Substitutions in a minibinder against a DUF3509 domain-containing protein

The target was a DUF3509 domain-containing protein from Pseudomonadaceae, or possibly one domain of it.

Target sequence: MTTPITRNTAMRLASEAFVPYGCKVRSHEADDSFSLTVHDLQGQVVLSIENIQSTQYANPLRLAGVIGQARADLQRQGRNLDPWAMPFIPDPEVLPEAPPVY

Starting minibinder: HSLREAFFDVLDALAAEHPGYAEYLEQLREAIDDIFEQWDEDSDFVKAAIGAFRNQLEQLRQRVGPSGRPELWARIRELAKELEEIFEEDMARQ

Every structure and binding outcome here was computed, and none was measured.

Round 1 tried A31->P + N55->L in the binder, and the predicted effect was detrimental. A31 had rested against the target's L61, while N55 only grazed the target's A85 and M86. The variant could not be placed reliably on the target and was dropped. Proline may have disrupted the binder's second helix, though the two substitutions were not tested separately.

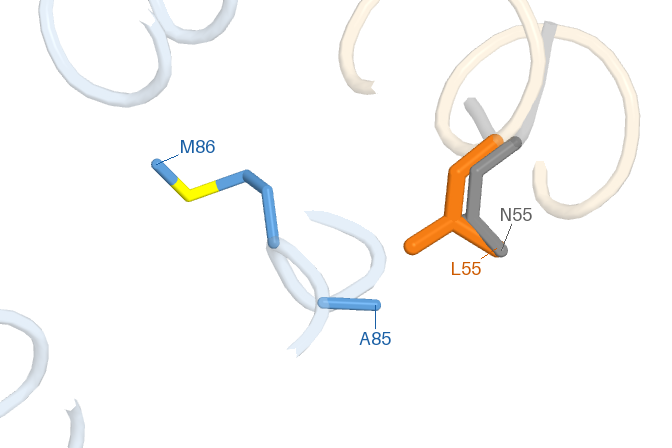
N55->L near target A85 and M86, with the variant laid onto the earlier design's pose, the old side chain in gray, the new one in orange and target residues in blue. Throughout, dashed lines are the polar contacts of just the one model drawn; the text goes by what most predictions agree on, which may be fewer bonds.

Round 2 tried L60->K, which according to the prediction made the binder worse at holding the target. L60, in the binder's third helix, had lain against the target's F88, and with lysine no dependable binding arrangement emerged. A charged side chain was probably a poor replacement for a greasy one beside that ring. Leucine stayed.

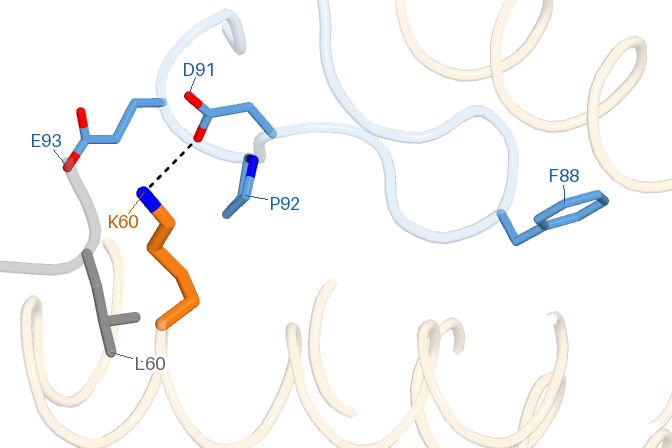
L60->K with target F88, D91, P92 and E93.

For D34->V + Q56->V in round 3, predicted binding was lower. The binder's D34 had formed a salt bridge with target R62, and its Q56 had hydrogen-bonded to the target backbone at M86 and P87. A valine side chain can do neither, which may explain why the variant's position on the target became uncertain. The pair was discarded.

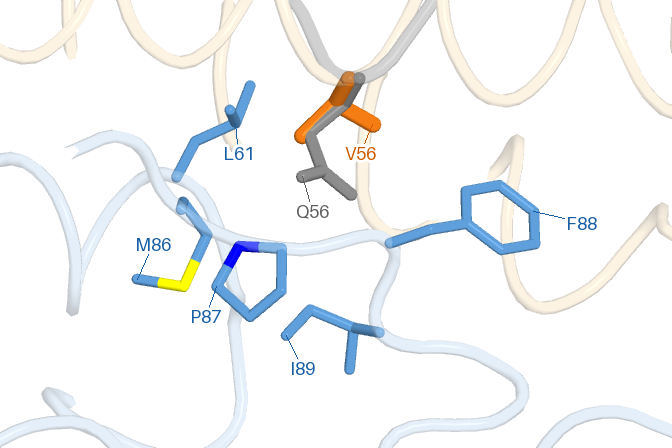
Q56->V, laid onto the earlier design's pose, with target L61 and M86 through I89.

Round 4 tested E30->F + Q59->M, and against the best design so far, still the starting one, its modelled hold was looser. Binder E30 had only brushed target N59, but binder Q59 had touched target F88 and hydrogen-bonded to the backbone of M86 and F88. Losing that amide may have mattered, although there was no trustworthy complex to inspect. Neither substitution was kept.

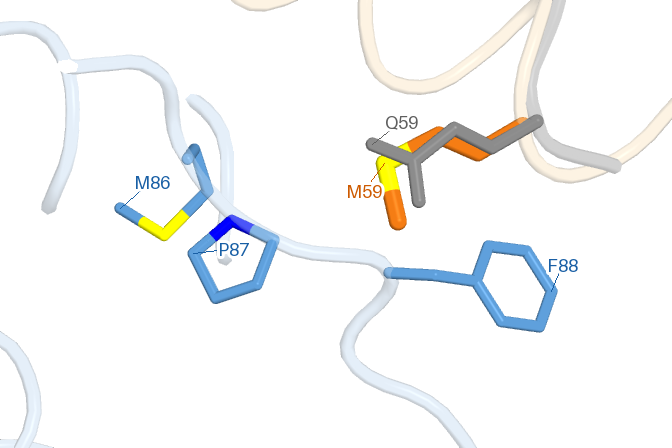
Q59->M, laid onto the earlier design's pose, with target M86, P87 and F88.

Round 5 tried A49->L, and the computed verdict was beneficial. Alanine, in the third helix, had scarcely reached the target's L61, whereas leucine packed against it, plausibly filling spare room with hydrophobic surface. Nearby, binder E30 gained a hydrogen bond to target N59, and binder F45 traded target R62 for V66. The binder's Y21 and F53 eased away from target P90 and L61, respectively. L49 was carried forward.

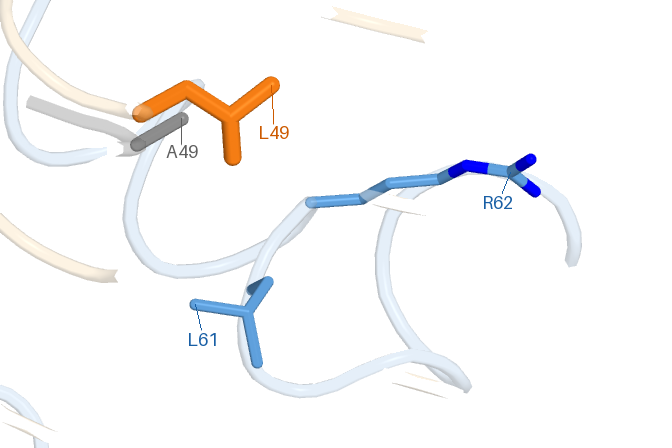
A49->L with target L61 and R62.

In round 6, F53->Y was predicted to make the binder worse at holding the target. Both rings made only glancing contact with target L61 from the third helix, so the contacts did not explain the cost of the added hydroxyl. Phenylalanine remained.

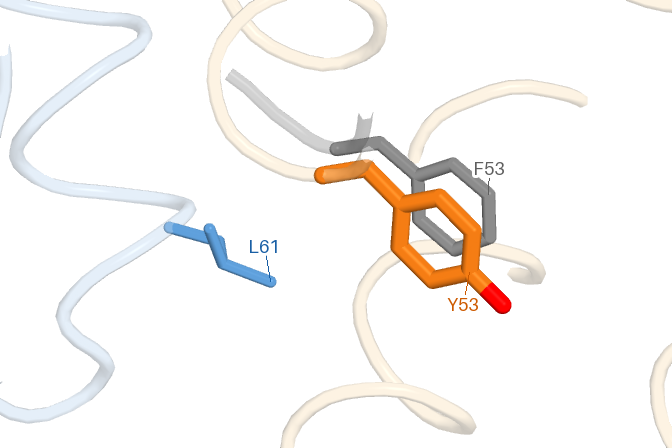
F53->Y with target L61.

For A31->L + L49->A in round 7, predicted binding was far lower. Both binder positions had been in contact with target L61, and the variant had no convincing placement. Undoing the helpful L49 probably contributed, and a leucine at 31 may have crowded a spot where alanine already reached the target. The design kept A31 and L49.

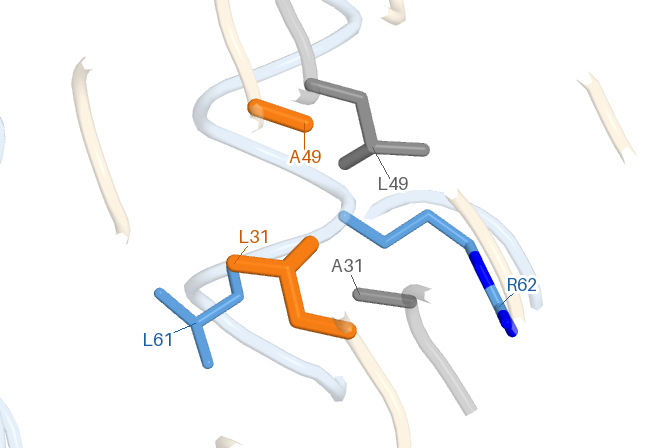
A31->L and L49->A with target L61 and R62.

Round 8 tested Q27->W + F45->R, and compared with the best design so far, its modelled hold was firmer. In the second helix, tryptophan kept glutamine's contacts with target N59 and P60, including the backbone hydrogen bond to N59, and its broad ring also reached target T2, T3 and P4. In the third helix, arginine still lay along target G65 and V66, but added hydrogen bonds to Q69 and the backbone of G65.

Elsewhere, binder L49 shifted from target L61 to G65, while the binder's Y21 and D34 lost packing against target F88 and R62, respectively. Each new residue preserved its predecessor's contacts and added others, so either could have driven the gain. Both were carried forward.

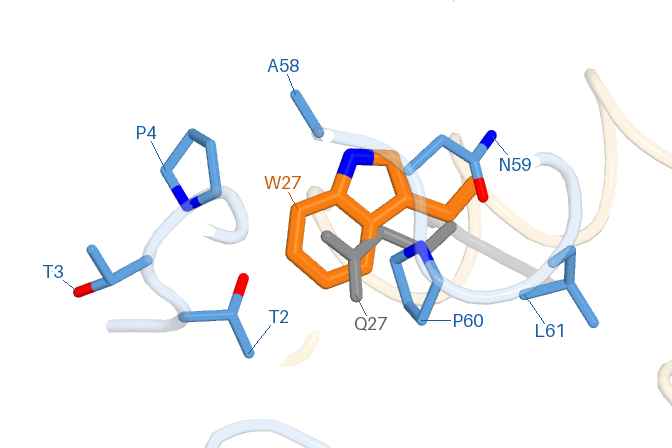
Q27->W with target T2 through P4 and A58 through L61.

Round 9 tried E23->M + E30->K, and the predicted effect was inconsequential. Methionine settled against target T2, which glutamate had hardly touched. Lysine gave up E30's hydrogen bond to target N59 and salt bridge with target R62, and binder W27 lost its backbone hydrogen bond to N59. The new packing may have offset those losses, or the bonds may have been worth little. The pair was not adopted.

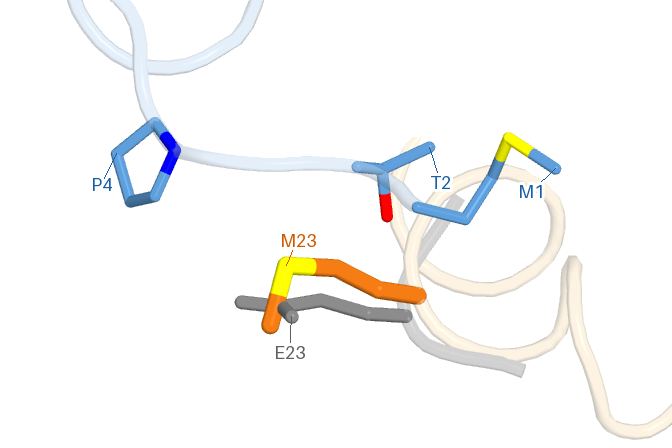
E23->M with target M1, T2 and P4.

According to the prediction for round 10, Y24->T + D42->G left the binder no better or worse at holding the target. Threonine kept contact with target F88 but lost T2 and P60, and glycine removed a hydrogen bond from the binder's loop to target Q69. Binder W27 slipped off target P4, while binder E23 gained packing and a hydrogen bond to the backbone of target T2, perhaps compensating. The best design so far was unchanged.

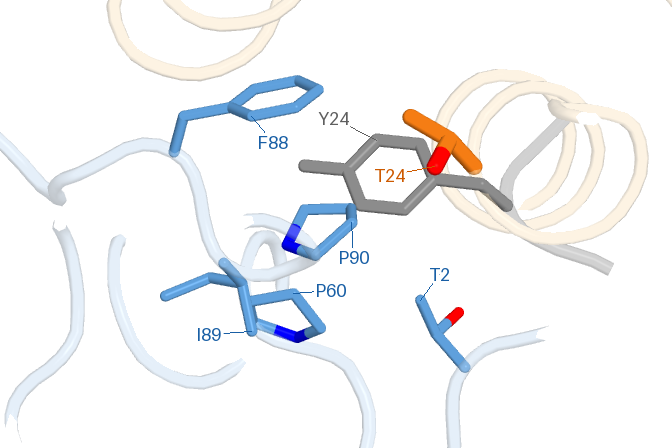
Y24->T with target T2, P60, F88, I89 and P90.

For W27->R + E30->Y in round 11, computed binding was far lower. Of tryptophan's wide footprint on the target, arginine retained only T2 and P60. Tyrosine merely skimmed target N59, losing glutamate's hydrogen bond there and its salt bridge with target R62. Since those bonds had gone in round 9 without a net penalty, removing tryptophan seemed the likelier cause, though it was not isolated. Both substitutions were discarded.

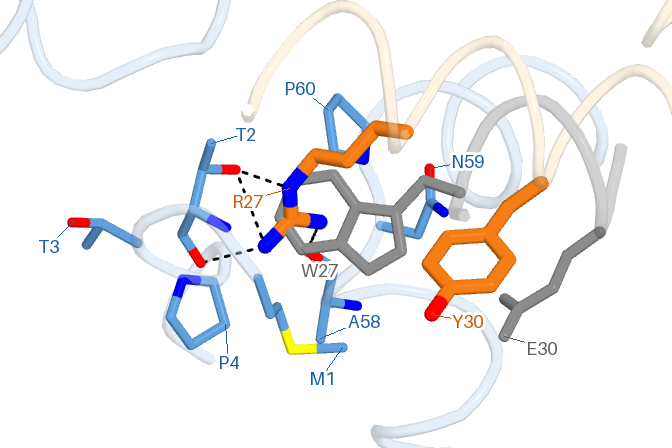
W27->R and E30->Y with target M1 through P4 and A58 through P60.

Round 12 tested E23->N + Y24->Q, and its predicted hold was firmer than that of the best design so far. Where glutamate had made little contact, asparagine sat against target T2 and T3 and hydrogen-bonded to the T3 backbone. Glutamine gave up tyrosine's contacts with target T2 and P60, kept F88, and bonded to the backbone of I89.

The binder also gained packing from E26 to target T2 and from D34 to target R62, and its W27 exchanged target P4 for I5. Amide side chains can both donate and accept hydrogen bonds, which probably suited the available backbone of these target loops. Both were carried forward.

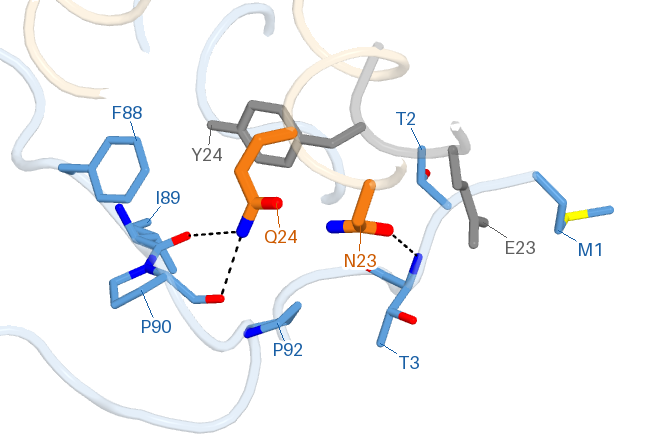
E23->N and Y24->Q with target M1 through T3, F88 through P90, and P92.

Round 13 tried L28->M + D42->N, and the computed verdict was beneficial. Methionine lay against target L61 as leucine had, and asparagine preserved the loop's hydrogen bond to target Q69. The visible gain was indirect, with binder F53 returning to target L61. Flexible methionine may have let that hydrophobic cluster settle, or removing the loop's negative charge may have helped, but the contacts could not decide. Both substitutions were kept.

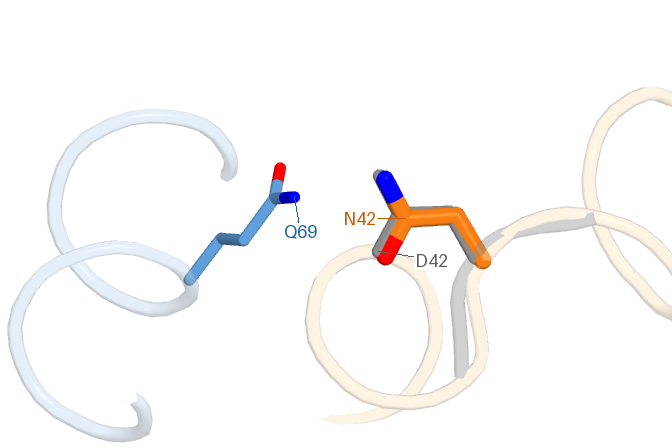
D42->N with target Q69.

In round 14, Q56->A + L60->F was predicted to make the binder worse at holding the target. Alanine still touched target L61 and F88 but lost the hydrogen bonds to the backbone of M86 and P87, while phenylalanine met F88 as leucine had. Binder Q59 picked up bonds to the backbone of the same target loop, but binder Q24 lost its own, and binder W27 moved from target P92 to P90. The rearranged bonds apparently did not make up for the old ones, although the bulkier F60 could also have hurt. The pair was dropped.

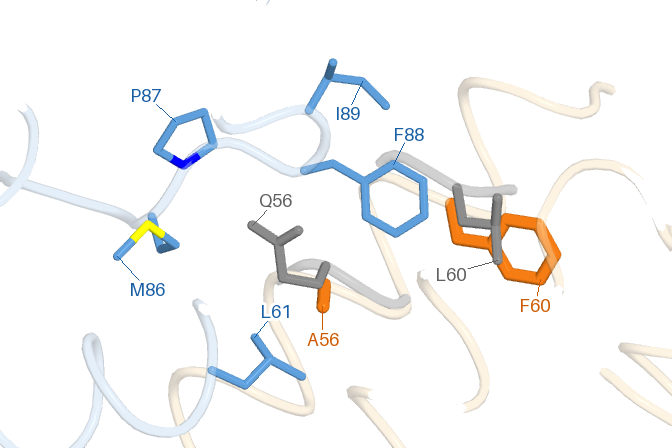
Q56->A and L60->F with target L61 and M86 through I89.

For R45->F + Q56->L in round 15, expected binding was lower. Phenylalanine stayed against target G65 and V66 but lost arginine's hydrogen bonds to the G65 backbone, Q69 and the target's own Q56. Leucine likewise kept contact with target L61 and F88 without bonding to M86 and P87. Binder L49 moved from target G65 back to L61, which binder F53 left. Hydrophobic contact alone seemed insufficient at one or both positions, and neither substitution was kept.

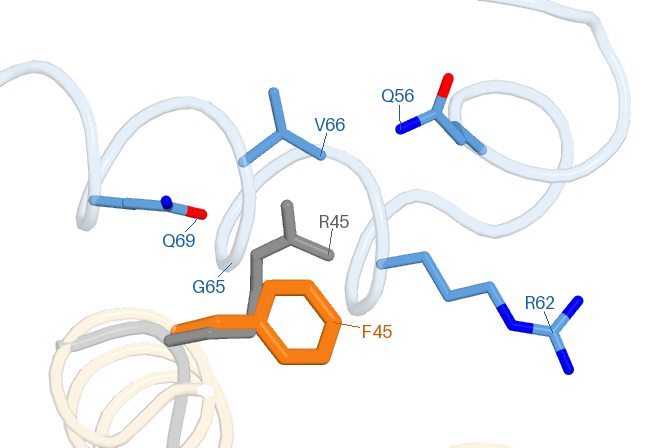
R45->F with target Q56, R62, G65, V66 and Q69.

Round 16 tested D34->K + Q56->A, and against the best design so far, its modelled hold was looser. Lysine replaced the salt bridge to target R62 with a close approach of two positive charges, and binder E30 lost its bridge to R62 too. Alanine lost the bonds to target M86 and P87 as well as contact with F88. The binder's N55 and Q59 gained bonds to the target's M86 backbone, but its N23 and F53 lost packing on target T3 and L61, respectively. Repulsion and the missing glutamine were both plausible causes, and the pair was discarded.

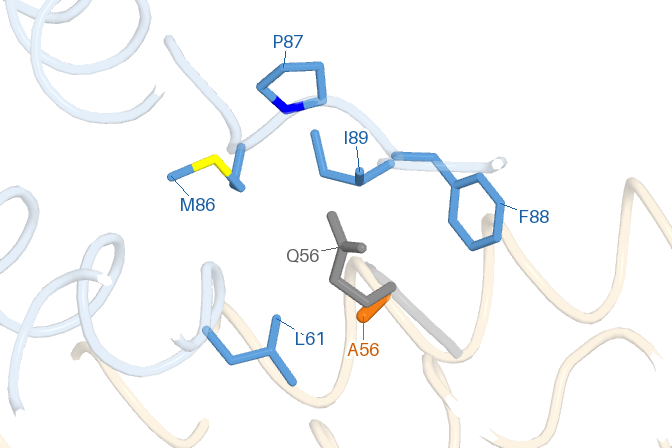
Q56->A with target L61 and M86 through I89.

The best design overall came from round 13 and carried E23->N + Y24->Q + Q27->W + L28->M + D42->N + F45->R + A49->L. It was predicted to bind far better than the starting design, with a confidently modelled interface.

Final sequence: HSLREAFFDVLDALAAEHPGYANQLEWMREAIDDIFEQWDENSDRVKALIGAFRNQLEQLRQRVGPSGRPELWARIRELAKELEEIFEEDMARQ

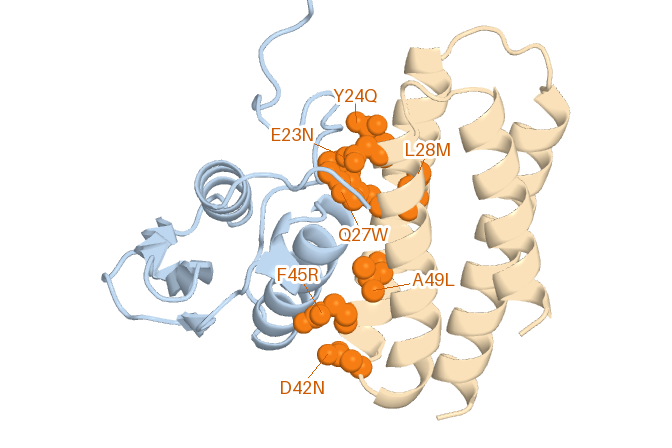
The whole final complex, with the target in pale blue, the binder in pale orange and the side chains that differ from the start as orange spheres.

For this target, the predictions favored hydrophobic contact around its L61, G65 and F88. The binder's M28, A31 and F53 met L61, its L49 covered G65, and its L60 lay against F88 alongside Y21, Q59 and R63. Leucine at 49 was the only gain shown by a lone substitution. A large aromatic at binder position 27 appeared to suit the space between the target's N-terminal segment and its N59 and P60.

Around those contacts, the predictions favored hydrogen-bonding side chains: amides at binder positions 23, 24 and 56 facing target loop backbone, and arginine at 45 reaching target G65 and Q69. Asparagine at 42 also met Q69, though that bond looked dispensable. Acidic residues at binder positions 30 and 34 complemented target R62. These preferences were less certain because they came from paired substitutions.

The changes to avoid, by the same predictions, were lysine at binder position 60 and tyrosine at 53, each unfavorable alone. Paired substitutions also argued against proline or extra bulk at 31, arginine at 27, removing the acid at 34, and replacing the binder's Q56, since every variant without that glutamine was predicted to bind less well.